A methionine in a loop of the target, a bacterial DUF4313 domain-containing protein, offers a flexible, nonpolar side chain for a binder to gather around. Next to it lies a proline, and nearby are several largely hydrophobic strand residues. The binder is a helical miniprotein of 79 residues. Nothing here is measured: the structures are predicted, and each effect is judged by a computed score for the interface.

Target sequence: MDITFAIVRAENADYLCHHANGIYVDVSNPMRTFVAGEDKFRLIEPDRSLERKEYRFRGQNCYLVPRFYANGWLALLLQSVEDESEYIVLSVNLEEMDALGLPDRTFIDVNHYPDAMAFLSANGLATDSGYKRRSGFVEYPMVMLNLALIYQHFPKTFQEADIDCF

Starting binder: GIKELIKEIKELIEELPASYKYKGVLPIYITLAELSNPQIAKRYIGDALFVVIEINKGKNLSDIEIKLLKLMEELKKAV

The two are predicted to dock like this:
Amino acid sequence: MDITFAIVRAENADYLCHHANGIYVDVSNPMRTFVAGEDKFRLIEPDRSLERKEYRFRGQNCYLVPRFYANGWLALLLQSVEDESEYIVLSVNLEEMDALGLPDRTFIDVNHYPDAMAFLSANGLATDSGYKRRSGFVEYPMVMLNLALIYQHFPKTFQEADIDCF
Amino acid sequence: GIKELIKEIKELIEELPASYKYKGVLPIYITLAELSNPQIAKRYIGDALFVVIEINKGKNLSDIEIKLLKLMEELKKAV
């Protein structure tokens, strides 16, 4: 069975889905499915211009580079446009996340980047889930990620993570 | 073992009637789990469990649910 990613537009929203045999399943909600020939939806082609979209953060122009932590949580990196070897990491990997099982969630490093939440929200990349986790003296907020948008910035991270998980 | 449990779950899914809601969805999660390391596989098996439990809604545990729970236990040992 060959499983691929697709972007489904339905009900005024875009969903990143797993796809096989005309069945699309929301990566973030296993009960949200779209069946070709039965349900009303559109397939959206990835916008390749997003791979080079420049964001402004802390006085620098940056690319958004999604990656995965070893435990399967999504990591949000910003790569400097001016020095492409320079990265910052907006997310933080709190290992107890395995029990939540929600692939569109990550914690944000408000300790190093107190403006990260405003940046993510202003750019439509994430919304605050309202859940927080303490680690040391810091309460780290969890966000809900706009996976359909984030995927388009670096689709290979998602495609290779599925293949590399063998 | 894990491989044997996956095989048994796939066979049980194939035996489901064509009218079973989410019959086409369950193989996606089982295949994703089979192709993943144990830590990521736990997530996909959790997704399959959630689907089956929601369909059954307060009924007795099905053979599929029992096998998925056993597979989850084996995956936790492998992490």

The methionine is target M31, and binder Y22, F50, V51 and E54 surround it. The binder's helix 2 lays V25, I28, Y29 and L32 across the target's strands, while R43 on helix 3 hydrogen-bonds to the backbone of target G72. Each step mutates the baseline, the best design so far, and is compared with it. Mutations always refer to the binder.

The first step, E54D, reduces predicted binding. This helix 3 residue keeps its charge and still touches target M31, but binder F50 loses target P30 and binder I40 loses target C165. Aspartate is one methylene shorter than glutamate, which may change how the helix settles.

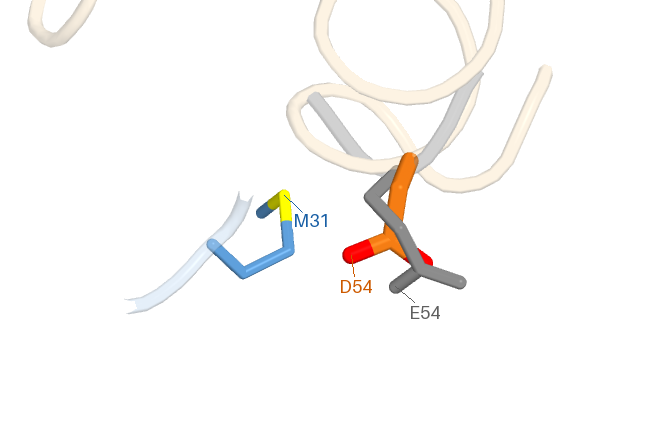
E54D beside target M31, with the old side chain gray, the new one orange and the target blue. Dashes in these pictures mark polar contacts in a single prediction; some don't hold up in repeat predictions, and the text doesn't count them.

F50W/E54A leaves predicted binding about unchanged, and the baseline stays. On helix 3, tryptophan only grazes target P30 and M31, where phenylalanine rested firmly, while alanine still reaches M31. Binder Y44 gains target H18 as I40 loses target C165, so gains and losses may cancel.

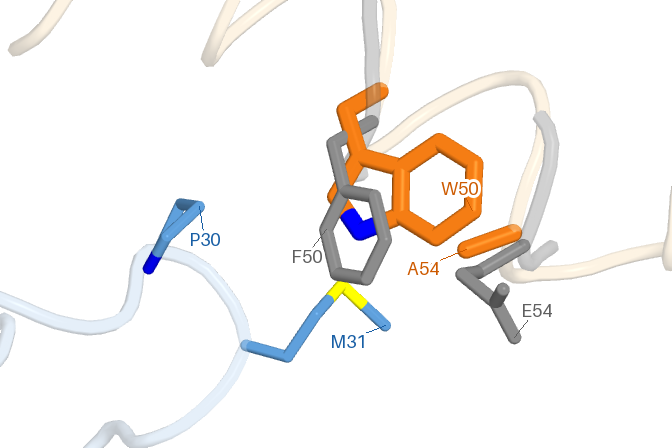
F50W/E54A with target P30 and M31.

With L32Y, the design is a far poorer predicted binder. The leucine on helix 2 fits against target I3 and H18, whereas the variant cannot be placed reliably on the target. A rigid ring with a polar tip is probably too much for this space.

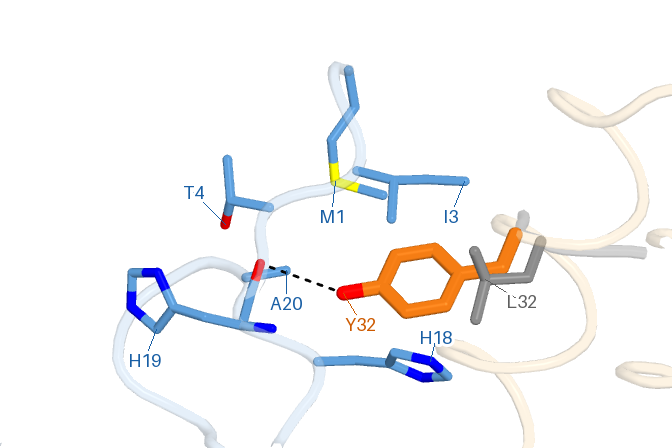
L32Y near target I3, H18 and A20.

V51S brings a large predicted loss. Valine on helix 3 covers target P30 and M31; with serine, the model finds no dependable arrangement for the complex. A small polar side chain is presumably a poor partner for these nonpolar residues.

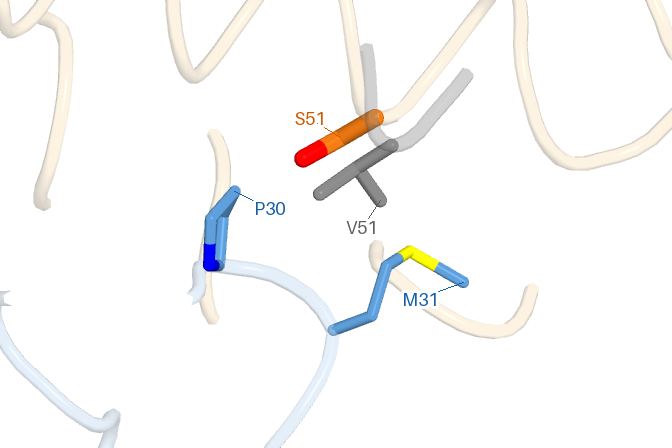
V51S, laid onto the baseline's pose, with target P30 and M31.

I28Y is predicted to be very harmful. Isoleucine on helix 2 nestles against target A20 and I23, and the tyrosine variant has no trustworthy docked position. As at binder position 32, the strand surface appears to suit a compact, branched side chain.

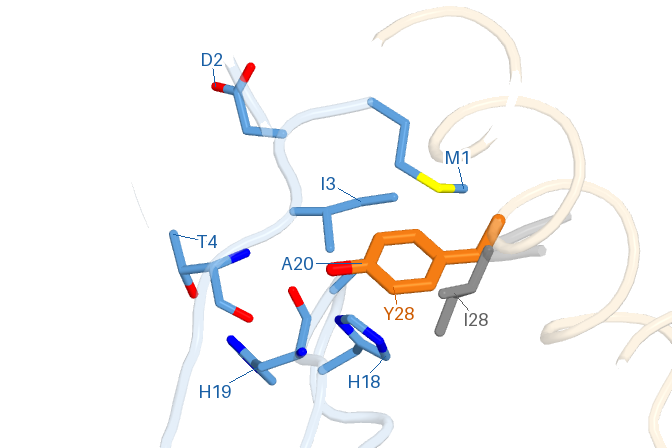
I28Y, superimposed on the baseline's pose, near target I3, H18 and A20.

N37K improves predicted binding and joins the baseline. The asparagine, in a binder loop, only brushes target A70 and C165, and lysine makes no lasting contact. Binder Y44 gains target H18 while I40 loses target C165, but that same exchange accompanies F50W/E54A without benefit. Attraction to the acidic target D162 and D164 is conceivable, though the contacts do not explain the gain.

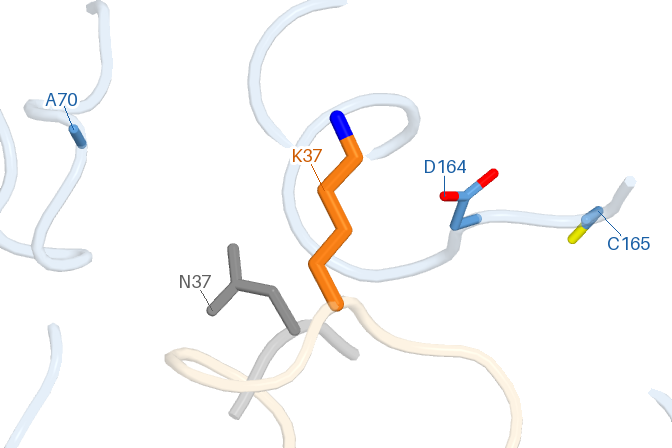
N37K near target A70, D164 and C165.

L32M/V51W is far inferior by the score. Leucine's fit against target I3 and H18, and valine's against P30 and M31, give way to a complex with no reliable geometry. Methionine is more flexible and tryptophan much bulkier than the residues they replace, and either could be responsible.

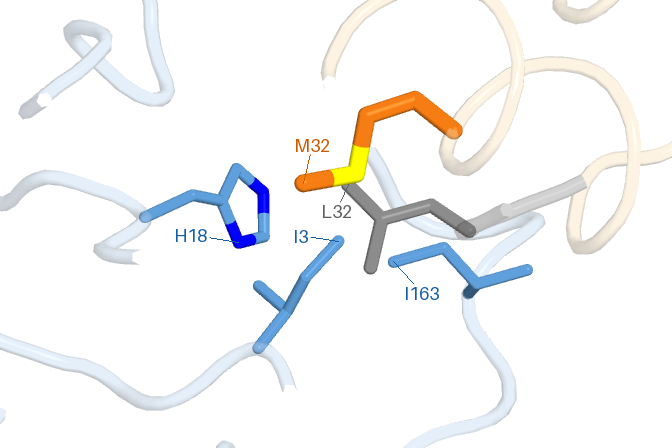
L32M with target I3, H18 and I163.

P27Y gives a predicted loss. Both residues touch target M1 from helix 2, but binder I28 now reaches target V25 and binder Y44 leaves target H18. Proline restricts the backbone, so replacing it may alter how the helix is seated.

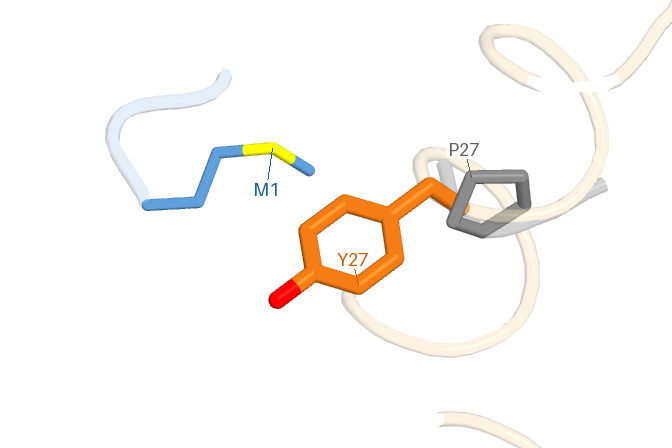
P27Y beside target M1.

E54D, now on the baseline carrying K37, again makes a poorer predicted binder. Contact with target M31 persists, yet binder Y22 and R43 lose their hydrogen bonds to the backbone of target M31 and G72, and binder F50 again loses target P30. A new bond from binder Q39 to target D98 evidently does not compensate. Since alanine is tolerated here alongside F50W, the trouble may be a carboxylate held close to the helix, or aspartate's low helix propensity, more than lost length.

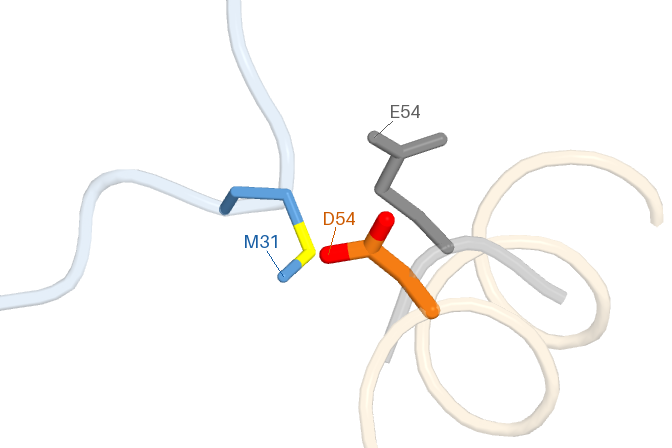
E54D next to target M31.

L32Y/L35R sharply reduces predicted binding. On helix 2, L32 meets target I3 and H18, while L35 has no consistent partner; the double mutant cannot be docked with confidence. L32Y alone does similar damage, so this step says little about arginine at position 35.

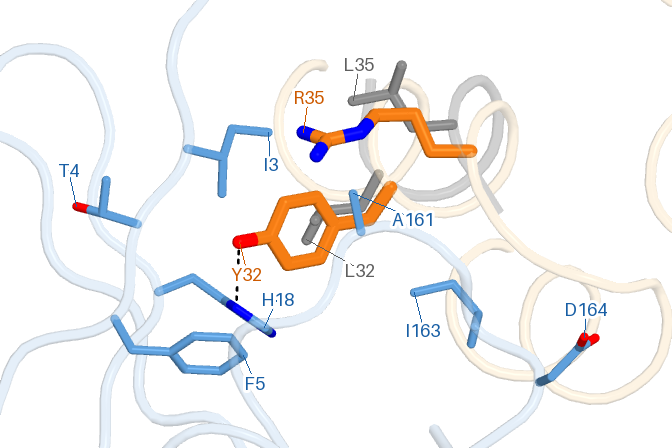
L32Y/L35R near target I3, H18, I163 and D164.

G24A/V51Y is predicted to be harmful. Alanine on helix 2 firms up a marginal contact with target I23, and tyrosine on helix 3 keeps target P30 and M31 while adding T33. However, binder Y22 loses both M31 and T33, including its backbone hydrogen bond. The new ring plausibly displaces Y22, although neither mutation is tested alone.

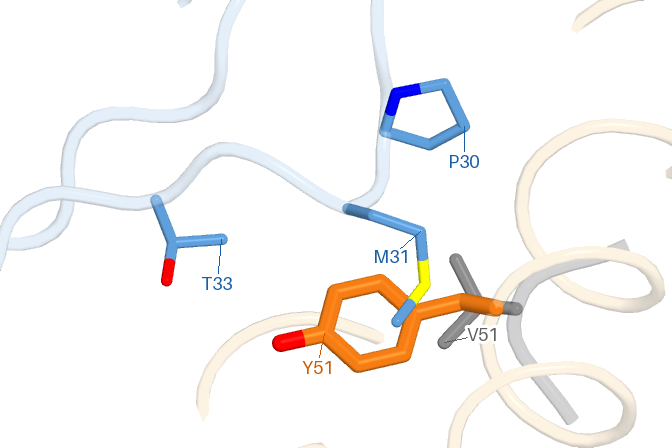
V51Y with target P30, M31 and T33.

Y29F yields a better predicted binder and is carried forward. The ring on helix 2 still lies against target V25 and P30, and binder Y44 gains a hydrogen bond to target H18. Only a hydroxyl is removed, which may spare the cost of burying a polar group against a nonpolar patch.

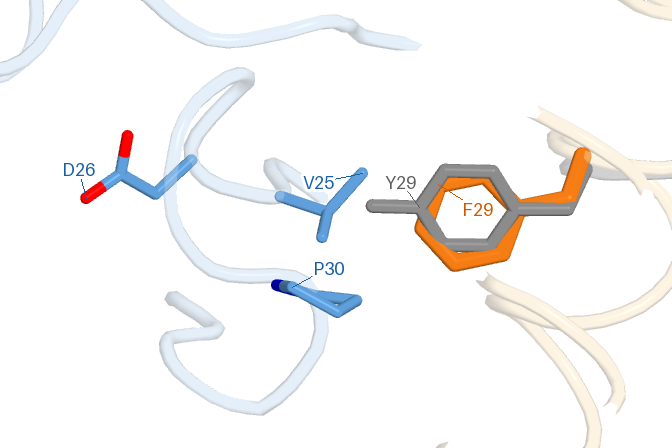
Y29F beside target V25, D26 and P30.

V25R causes a large predicted loss. The binder's valine on helix 2 contacts target V25 and T33. Arginine hydrogen-bonds to target T33 and the backbone of P30 but gives up the target's valine, and binder Y22 loses its bond to target M31 and its contact with T33. New hydrogen bonds seem a poor trade for nonpolar packing and a well-seated Y22.

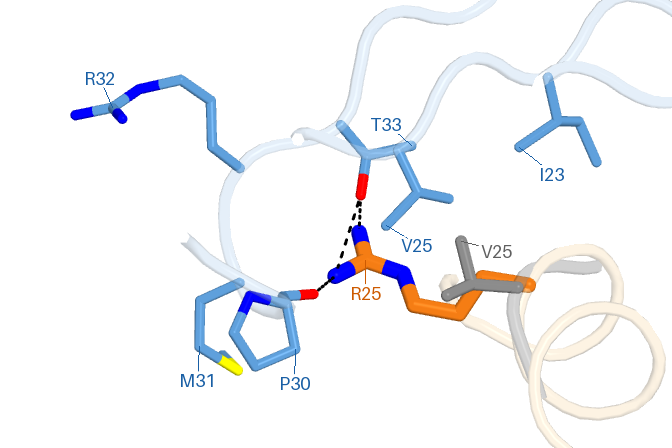
V25R among target V25, P30, M31 and T33.

F29Y/I64K is predicted to be harmless but no better, so the baseline keeps F29. Tyrosine touches the same target V25 and P30, and the bond from binder Y44 to target H18 disappears. Position 64, on helix 4, has no stable target contact with either side chain. The lysine may offset the reversal, or phenylalanine's advantage may be modest; the contacts do not decide.

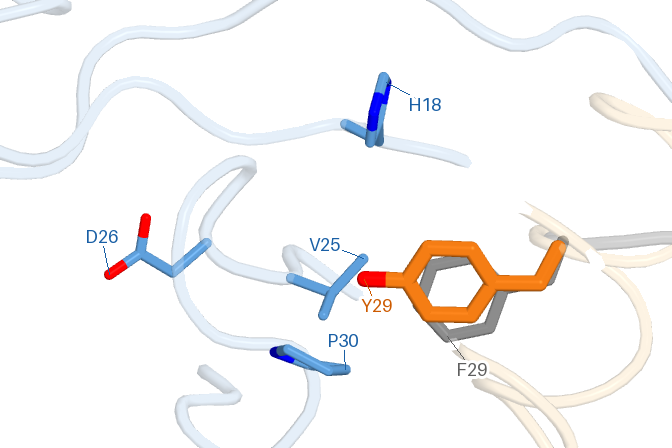
F29Y near target H18, V25 and P30.

R43G is inferior by the score. Arginine on helix 3 bonds to the backbone of target G72 and leans on P103, whereas glycine merely skims target A99, L100 and G101. Binder Q39 and Y44 pick up target D98 and G101, but Y44 loses its bond to H18. Glycine probably costs both reach and helix stability.

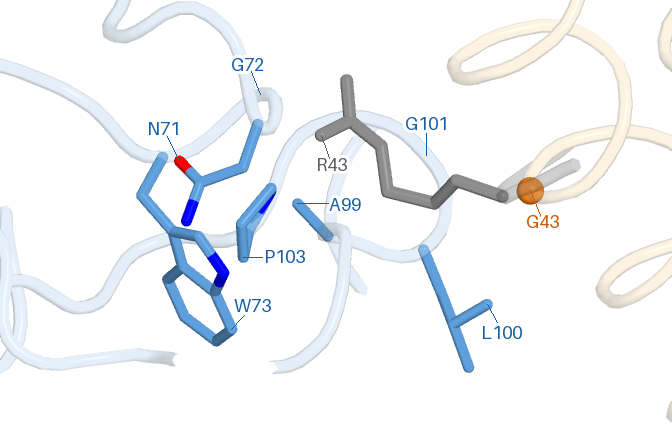
R43G with target G72, G101 and P103.

D47R/F50Y is predicted to be helpful, and both helix 3 mutations enter the baseline. Aspartate touches only target P30; arginine keeps that contact, extends to P103 and hydrogen-bonds to the backbone of G101. Tyrosine retains phenylalanine's contacts with target P30 and M31. Binder R43 releases target P103 and moves its backbone bond from G72 to N71, while binder Y44 loses its bond to target H18. The reach of R47 is an appealing explanation, but the gain belongs to the pair.

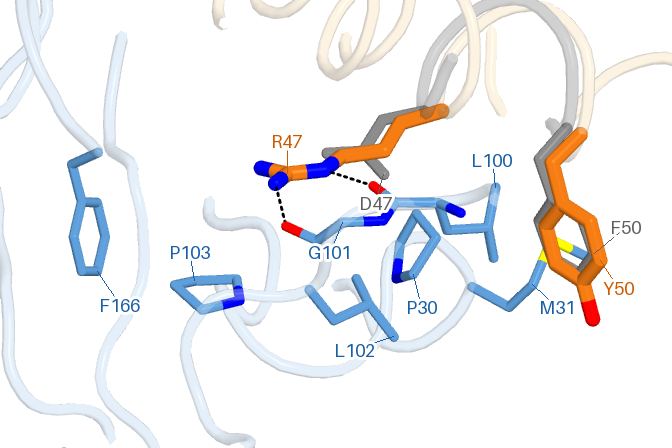
D47R/F50Y with target P30, M31, G101 and P103.

After I28M/Y50F, predicted binding is greatly reduced. Isoleucine on helix 2 contacts target I3, A20 and I23, and methionine spreads further to target H18, H19 and V25. Meanwhile, binder P27 and T31 lose target M1, and binder V25 loses target T33. Position 50 keeps its partners. The longer methionine may lever helix 2 out of place, though a cost from Y50F cannot be excluded.

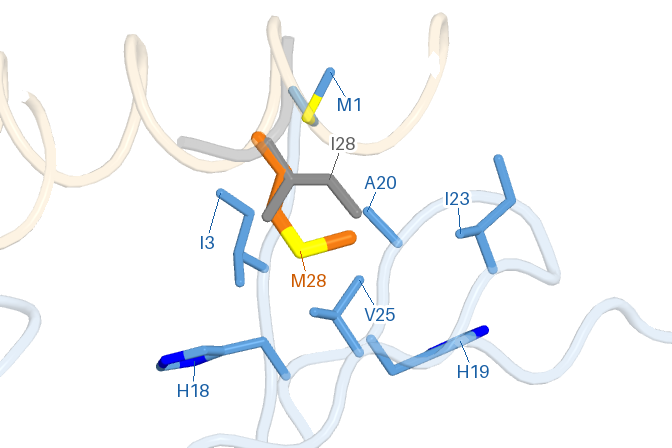
I28M among target I3, H18, A20, I23 and V25.

The best design overall carries Y29F/N37K/D47R/F50Y. It is a far better predicted binder than the start, and its interface is modelled with confidence.

Final binder: GIKELIKEIKELIEELPASYKYKGVLPIFITLAELSKPQIAKRYIGRALYVVIEINKGKNLSDIEIKLLKLMEELKKAV

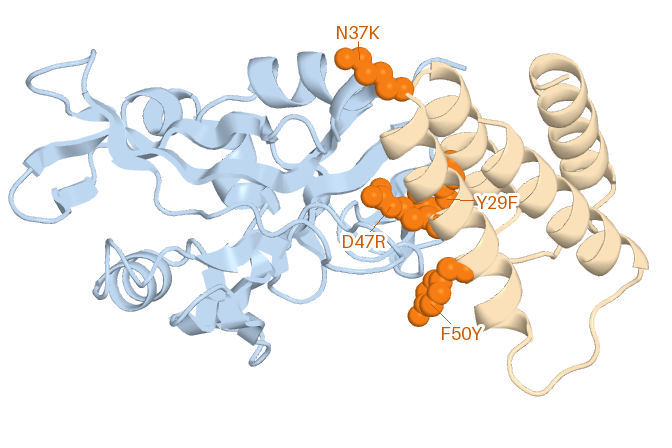
The final complex, with the target pale blue, the binder pale orange and the side chains of Y29F/N37K/D47R/F50Y as orange spheres.

The predictions favor a binder that meets this target's strands with compact, branched, nonpolar side chains: V25, I28 and L32 on helix 2, accompanied by P27 and an aromatic ring at 29, perhaps best phenylalanine. Around target P30 and M31, they favor binder V51, a phenylalanine or tyrosine at 50, glutamate over aspartate at 54, and a Y22 free to bond to the target backbone. Along helix 3, arginines at 43 and 47, the latter tested only with Y50, reach the loop backbone at target N71 and G101. Lysine is preferred to asparagine at binder position 37, at the edge of the site.

The predictions disfavor tyrosine at binder positions 27, 28 and 32, arginine at 25, serine at 51 and glycine at 43. Large aromatics at 51 and methionine at 28 or 32 are also suspect, though seen only in pairs. On this surface, a side chain that gains contacts of its own can still reduce predicted binding, apparently by unseating its neighbors.